# Nanobody substitutions against a GNAT family acetyltransferase

The target is an acetyltransferase (GNAT) family protein from Eubacteriales.

Target sequence: MVAYYLDNRKIVGYYSLLLQEDNQCELNNLSVLPDYRHNNIGTALLNDAFIRAKNMGCVKINIGIVEENKILRKWYEDNGFTHTGIKKYDFFPFTCGYMEKPLQSKF

Starting nanobody, numbered sequentially along the chain: QLQLVESGGGLVQAGGSLRLSCTASGSAFLMGWFRQGPGKEREFVASIESNPGHTYYVDSVKGRFTISRDNAKNTLYLQMNSLKSEDTAVYYCAALELVGGDSRLHWGKGTRVTVSS

Backbone model:
């Protein structure tokens, strides 16, 4: 599924969720147009993604990062994600990093 | 299961252009194009990450090929310009799905590109 952030009927940001087995999902395509950054739209989209994932029955959100992108990693860590591993594929010029966030119900 | 369907392959003259498309059944952290020439191993061509959308290219295609994606349609594109006979291959769409601290690499069935002199 895809969700959009609108400003005066213009799409200025979005994300997508991929449902996975074992009540998990992968968060992808979290993006904000350059001119609209610095207005917490990215955090608003991320928090909406947490709510939607919970409503879809997910207990965990998974994401991938380019491991060398330390700024992005920190941003996700500040928003409750934990770095869980890396994988280097011989054919990529970068390392893949894995991060996850649990989505606990109030029990 | 994440599914990938390529299209846009064909026969084209050297120096020409072709645009490949790949429609995915869902999003993935990383999507890309690989190719396999006759009698060769599958090789990386280009990739684009889902966030922040950085692109990566093998040196032999830099300046000639452009990867892009339409996230709303889960569609990946490869614009191939200034084609050479060396670009003749089956082109595969690939997606890297992240699952519980591991990963799965998904492949399309491929689309054939033939560049004639």
């Amino acid at each position: 599924m895809v969700a959009y952030y609108l400003d005066n009927r213009k799409i200025v940001g979005y994300y997508s969720l991929l449902l996975q087995e074992d009540n998990q999902c992968e968060l992808n395509n979290l993006s904000v147009l350059p001119d609209y950054r610095h207005n917490n739209i990215g955090t608003a989209l991320l928090n909406d993604a947490f709510i939607r994932a919970k409503n879809m029955g997910c207990v965990k959100i998974n994401i991938g990062i380019v491991e060398e992108n330390k700024i992005l990693r920190k941003w996700y860590e500040d928003n409750g994600f934990t770095h869980t591993g890396i994988k280097k594929y011989d054919f990529f010029p970068f390392t893949c990093g894995y991060m996850e966030k649990p989505l606990q119900s109030k029990f | 299961q994440l599914q990938l369907v390529e299209s846009g392959g064909g026969l084209v003259q050297a120096g020409g252009s072709l645009r490949l498309s790949c429609t995915a059944s869902g999003s993935a952290f990383l999507m890309g194009w690989f190719r396999q020439g006759p009698g060769k191993e599958r090789e990386f061509v280009a990739s684009i990450e889902s966030n922040p959308g950085h692109t990566y290219y093998v040196d032999s295609v830099k300046g000639r090929f452009t990867i892009s994606r339409d996230n709303a349609k889960n569609t990946l594109y490869l614009q191939m310009n200034s084609l050479k006979s060396e670009d003749t291959a089956v082109y595969y769409c690939a997606a890297l799905e992240l699952v519980g601290g591991d990963s799965r690499l998904h492949w399309g069935k491929g689309t054939r590109v033939t560049v004639s002199s």

Every structure described here, and every gain, loss or tie, is a computational estimate rather than a measurement.

## Around target Y89

Trial 1. Binder L96, at the start of the third hypervariable loop (CDR3), rests against target Y89. What does L96V do?

Result: Predicted binding is stronger, and the variant becomes the working design. V96 keeps target Y89 and adds F92, while binder F34, F44 and S47 gain contacts with target F92, P93 and F94, respectively. Binder F29 loses its backbone hydrogen bonds to the target, and binder Y56 leaves target P93. The shorter side chain may let the nanobody settle closer to this aromatic loop.

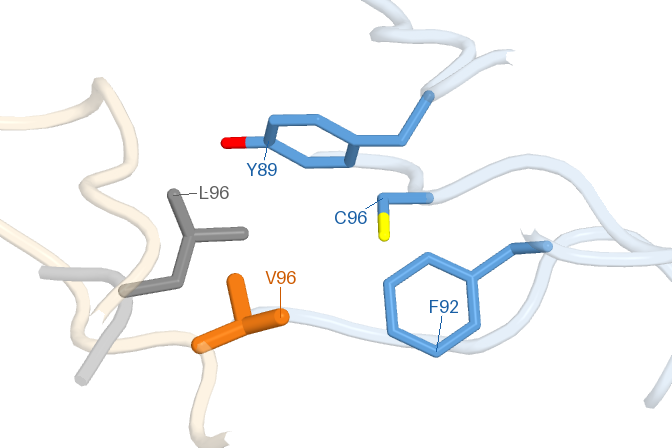
L96V with target Y89, F92 and C96, showing the old side chain in gray, the new one in orange and target residues in blue. These views use one predicted model apiece and draw its polar contacts as dashes; the discussion ignores those that don't recur across predictions.

Trial 2. Binder R104 only grazes target Y89. How does R104I compare with the working design?

Result: It scores below and is set aside. The variant cannot be placed reliably on the target, and the arginine's marginal contact does not explain why.

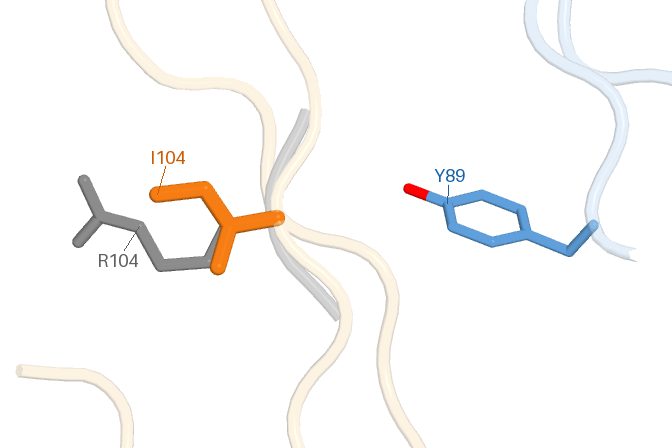
R104I beside target Y89.

## Polar contacts at target N29, N69 and K87

Trial 3. In the second hypervariable loop (CDR2), binder S50 lies against target N29 and binder H54 hydrogen-bonds to target N69. What follows from S50T with H54N?

Result: The prediction is essentially unchanged, and neither substitution is kept. T50 adds a hydrogen bond to target N29, while N54 scarcely reaches target N69. The two may offset each other, or each may matter little.

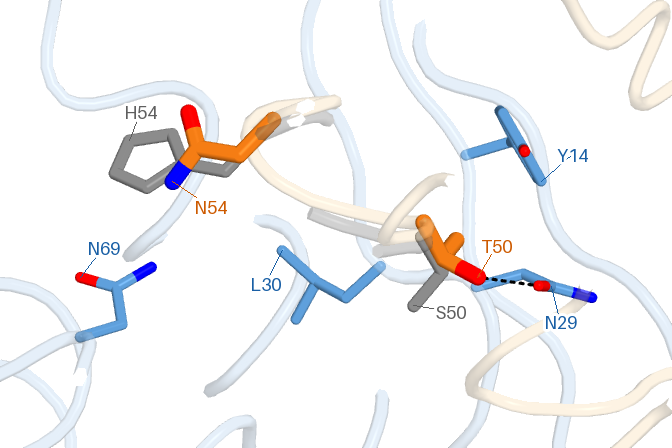
S50T and H54N with target Y14, N29, L30 and N69.

Trial 4. Binder D102, in CDR3, forms a salt bridge with target K87. What happens when D102G removes the side chain?

Result: The variant scores about level with the working design, which stays as it is. G102 only brushes target Y98, and binder S103 loses its backbone hydrogen bond to target K87. The salt bridge appears dispensable, perhaps because pairing the charges hardly repays the cost of taking them from water.

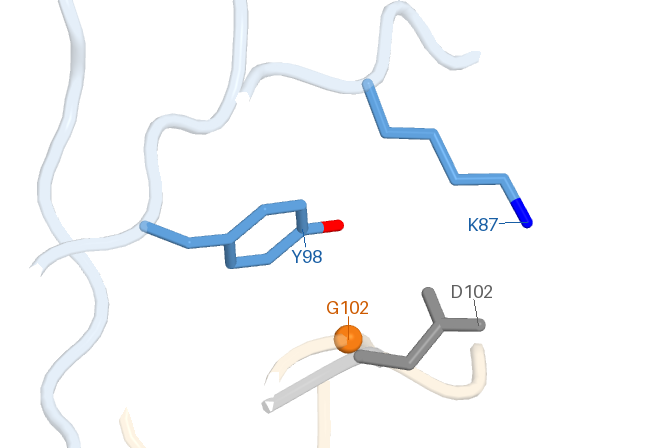
D102G with target K87 and Y98.

Trial 5. Binder H54 hydrogen-bonds to target N69, and binder L105 sits against target Y89 and F92. How do H54R and L105P fare together?

Result: The pair underperforms in silico and is dropped. R54 touches target N69 without the hydrogen bond, P105 contacts target Y89 and F91, and binder S103 loses its backbone bond to target K87. Proline may strain CDR3, but this trial cannot separate the two substitutions.

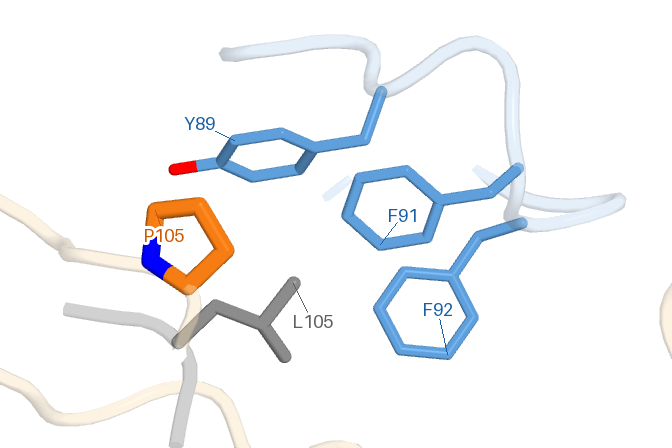
L105P with target Y89, F91 and F92.

Trial 6. Starting again from binder H54 and its hydrogen bond to target N69, what does H54R do alone?

Result: It is expected to reduce affinity, so H54 stays. R54 makes only glancing contact with target E68 and N69, and binder P52 comes away from target L72. The long, charged side chain may fit poorly enough to shift CDR2.

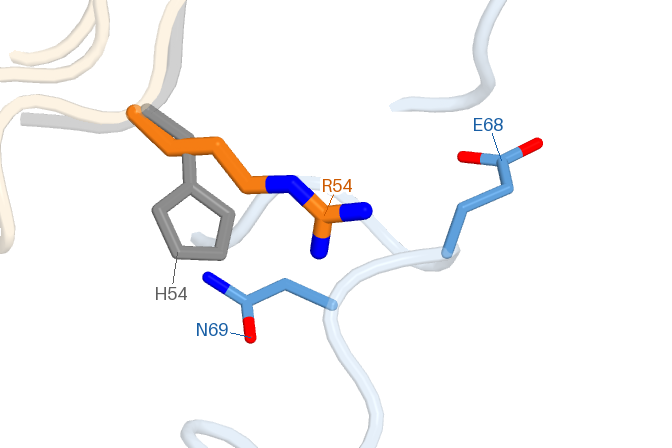
H54R with target E68 and N69.

Trial 7. Binder D102 still pairs with target K87. What is the effect of D102W?

Result: Predicted binding is far weaker, and the substitution is discarded. No dependable bound arrangement emerges. Since glycine is tolerated here, tryptophan's bulk is a likelier cause than the missing charge.

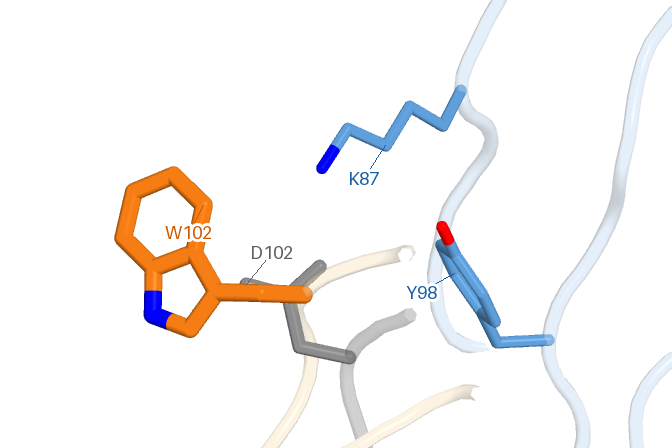
D102W laid onto the earlier design's pose, with target K87 and Y98.

Trial 8. H54L puts a nonpolar side chain where the binder's histidine hydrogen-bonds to target N69. Where does it rank?

Result: It roughly ties with the working design and is not adopted. L54 leans on target N69, suggesting that simple packing can stand in for the hydrogen bond. Arginine's poorer showing therefore probably reflects its length or charge.

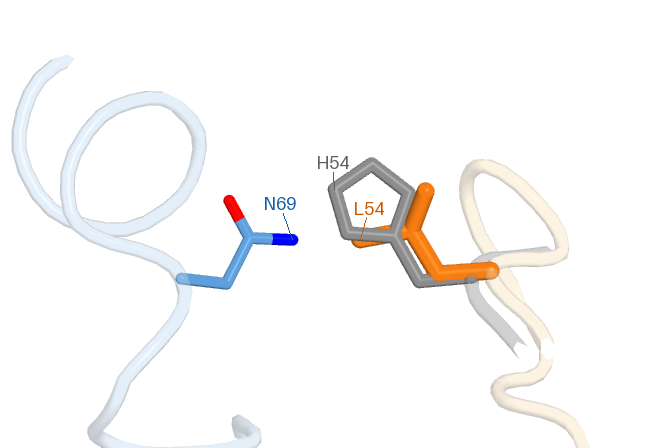
H54L beside target N69.

## The aromatic loop and neighboring strands

Trial 9. Binder L105 contacts the rings of target Y89 and F92. What does trimming it with L105A do?

Result: The variant comes out ahead in the prediction and becomes the working design. A105 retains only target Y89. Binder R104 gains a backbone hydrogen bond to that tyrosine, while binder G100 loses one to target E26. A smaller side chain may let the CDR3 backbone sit more favorably.

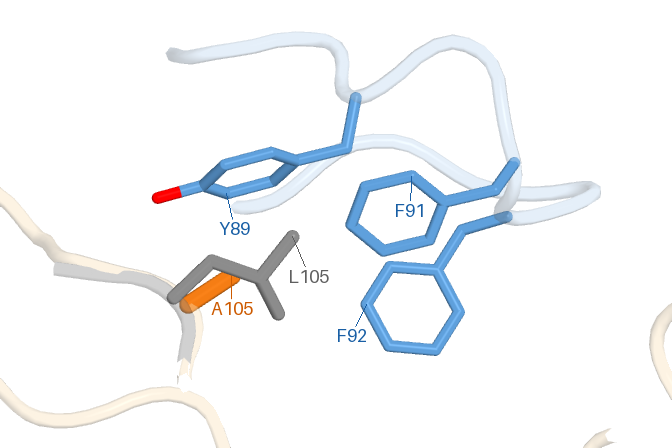
L105A with target Y89, F91 and F92.

Trial 10. Binder L30, in the first hypervariable loop, nestles against target F92 and F94. How does L30K perform?

Result: It scores far below the working design, so the leucine remains. The modelled complex is too uncertain to assign contacts. Lysine would probably bring a charge into a nonpolar patch with no partner to compensate for lost water.

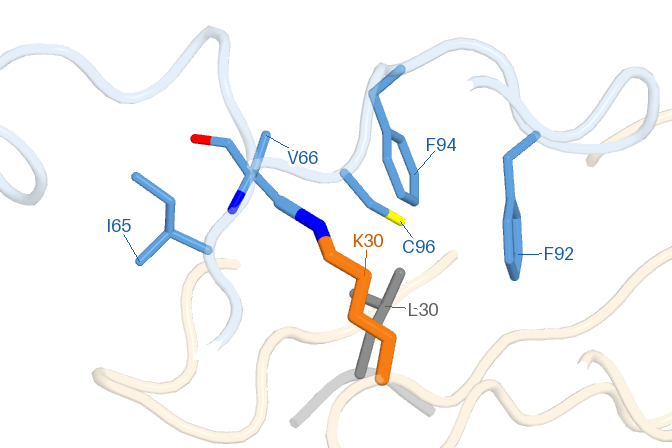
L30K with target I65, V66, F92, F94 and C96.

Trial 11. Binder E97 has no consistent contact with the target in the working design. What comes of E97I?

Result: Predicted binding is about the same, and E97 is retained. I97 likewise finds no lasting partner, and binder S27 loses contact with target N28. This side chain seems to contribute little to the interface.

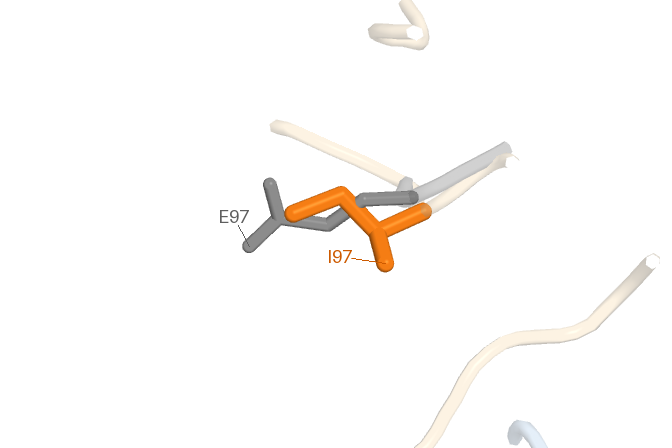
E97I, with no target residue close enough to be drawn.

Trial 12. Binder F29 covers target G64, I65 and C96. Binder L98 lies against target E26, I63, G64 and Y98, with a backbone hydrogen bond to target Q20. What do F29V and L98Y do together?

Result: They are expected to reduce affinity sharply, and neither is carried forward. The prediction settles on no trustworthy placement. Valine may leave a gap over the target's strands, or tyrosine may crowd them, and either or both could be responsible.

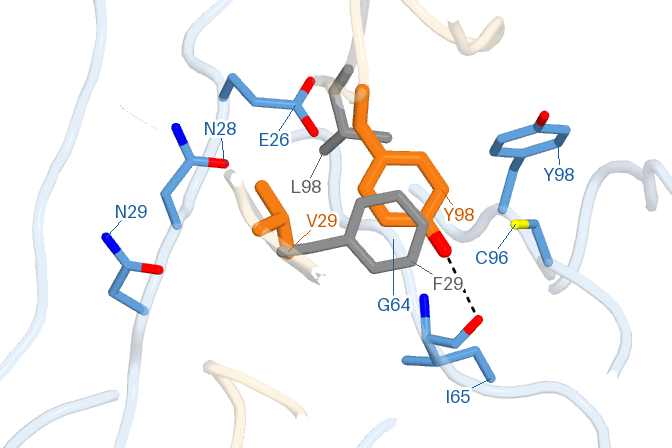
F29V and L98Y with target E26, N28, N29, G64, I65, C96 and Y98.

## The loop at target L30 and the strands around target Y98

Trial 13. Binder P52 touches L72 in a target helix, and binder A105 touches target Y89. What happens with P52G plus A105L?

Result: The pair outperforms the working design in silico by a wide margin, and both substitutions are kept. G52 makes a backbone-to-backbone hydrogen bond with target L30, and L105 regains target F92. Binder A28 and S50 gain hydrogen bonds to target N28, and binder R42 meets target F91. Binder S27 gives up target N28 and N29, and binder F44 leaves target F92.

Glycine offers flexibility and a backbone NH that proline lacks, which plausibly lets CDR2 pair with the target loop. Neither substitution is tested alone in this background, however, so the credit belongs to the pair.

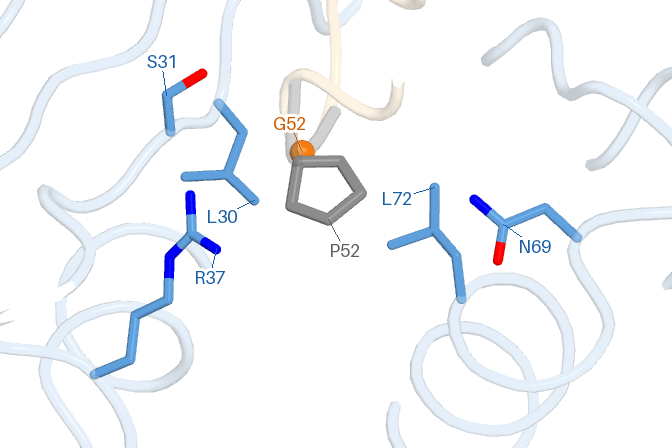
P52G with target L30, S31, R37, N69 and L72.

Trial 14. Binder L98 now contacts target E26, N62, I63 and Y98, and its backbone bonds to target Q20. How does the isomeric swap L98I fare?

Result: It comes out behind in the prediction, and L98 stays. I98 trades target N62 for G64 and adds a backbone bond to target E26. Despite some new contacts elsewhere, binder A28, L30 and R42 lose target N28, V66 and F91, respectively. Branching nearer the backbone may shift how the nanobody sits.

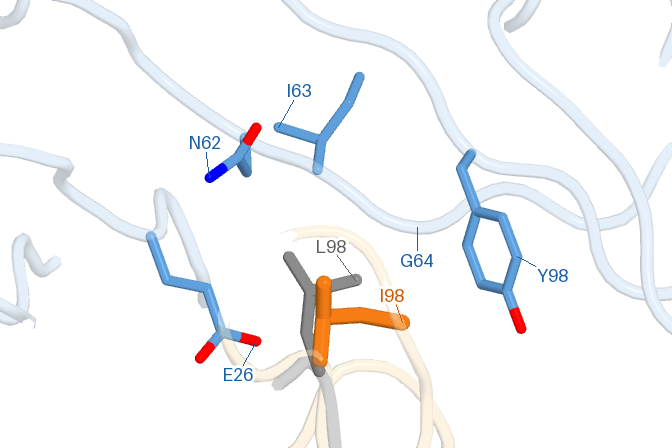
L98I with target E26, N62, I63, G64 and Y98.

Trial 15. With binder L98 still against target E26, N62, I63 and Y98, what does the unbranched side chain of L98M bring?

Result: Predicted binding is weaker, leaving the working design unchanged. M98 keeps the backbone bond to target Q20 but, like isoleucine, exchanges target N62 for G64. Both results suggest that leucine's shape matters beyond its nonpolar character.

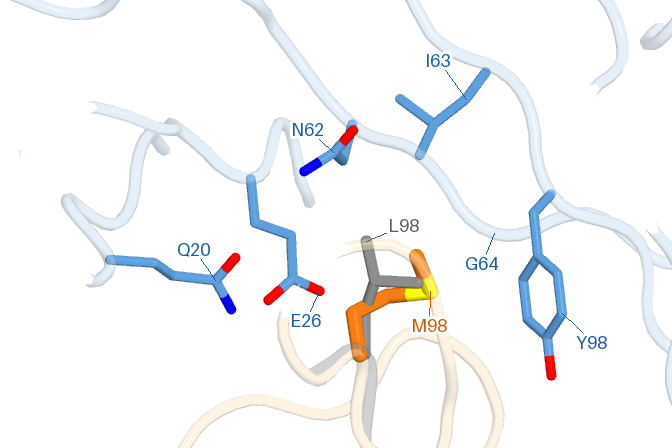
L98M with target Q20, E26, N62, I63, G64 and Y98.

Trial 16. Binder S103 hydrogen-bonds to target K87 and Y89 through its backbone, and to target Y89 and Y98 through its hydroxyl. What does S103V do?

Result: It underperforms heavily in silico and is not kept. V103 rests on both tyrosines but makes none of those bonds, and binder A28, L30 and R42 lose the same contacts as in trial 14. A few gains elsewhere apparently cannot replace a small polar residue that fastens CDR3 to the target.

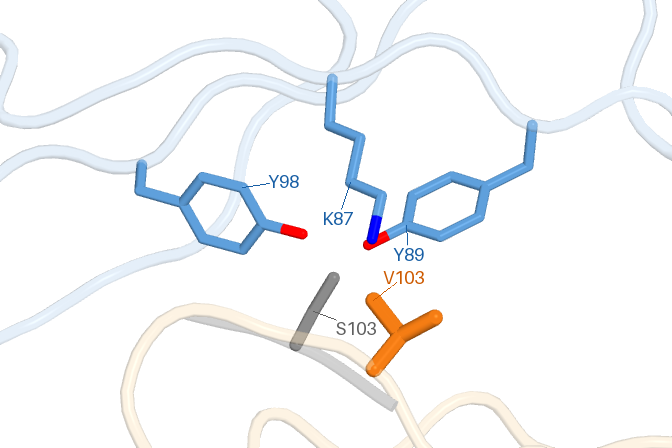
S103V with target K87, Y89 and Y98.

Trial 17. Binder S50 hydrogen-bonds to target N28 and touches N29, while binder G52 pairs with the backbone of target L30. How do S50T and G52P rank together?

Result: They fall far behind in the prediction, and both are discarded. T50 keeps target N29 but loses the bond to N28. P52 touches target L72 and makes a backbone bond to target R37, but the pairing with target L30 is gone. The same contacts of binder A28, L30 and R42 disappear again. Proline's missing NH is a plausible cause, though threonine may contribute too.

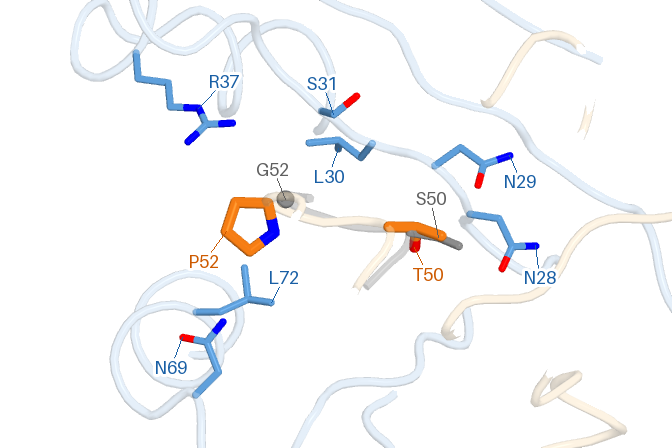
S50T and G52P with target N28, N29, L30, S31, R37, N69 and L72.

## The whole interface

The highest-ranked variant in the series comes from trial 13 and scores far above the start, with a confidently predicted interface. It differs from the start by P52G and L96V, since position 105 returns to leucine.

Final sequence: QLQLVESGGGLVQAGGSLRLSCTASGSAFLMGWFRQGPGKEREFVASIESNGGHTYYVDSVKGRFTISRDNAKNTLYLQMNSLKSEDTAVYYCAAVELVGGDSRLHWGKGTRVTVSS

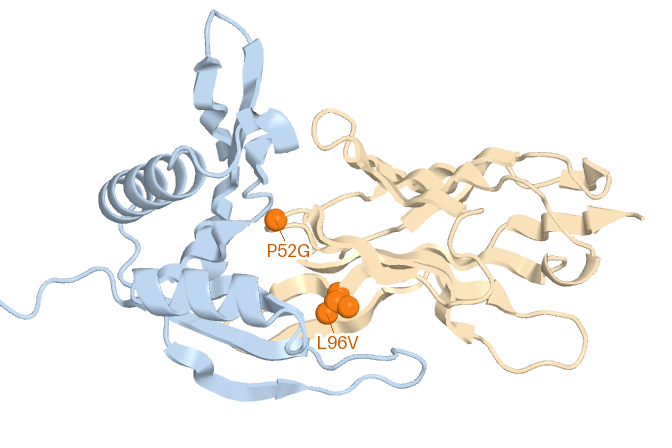
The final complex, with the target in pale blue, the binder in pale orange and side chains that differ from the start as orange spheres.

The predictions favor a nonpolar face against the target's aromatic loop, from Y89 to F94, and the adjacent strands. Binder F29, L30, F34 and F44 supply much of that face. Valine is preferred to leucine at binder position 96, and leucine to isoleucine or methionine at 98. Position 105 is less settled, as alanine wins alone but leucine is present in the best variant.

They also favor small residues where the binder hydrogen-bonds closely to the target: S103 beside target K87, Y89 and Y98, and S50 with G52 beside target N28 to L30. Binder positions 54, 97 and 102 allow more freedom, with leucine, isoleucine and glycine, respectively, making little computed difference.

On the binder, the predictions argue against lysine at 30, arginine at 54, tryptophan at 102, valine at 103 and isoleucine at 104. They also disfavor F29V with L98Y and S50T with G52P, each judged only as a pair.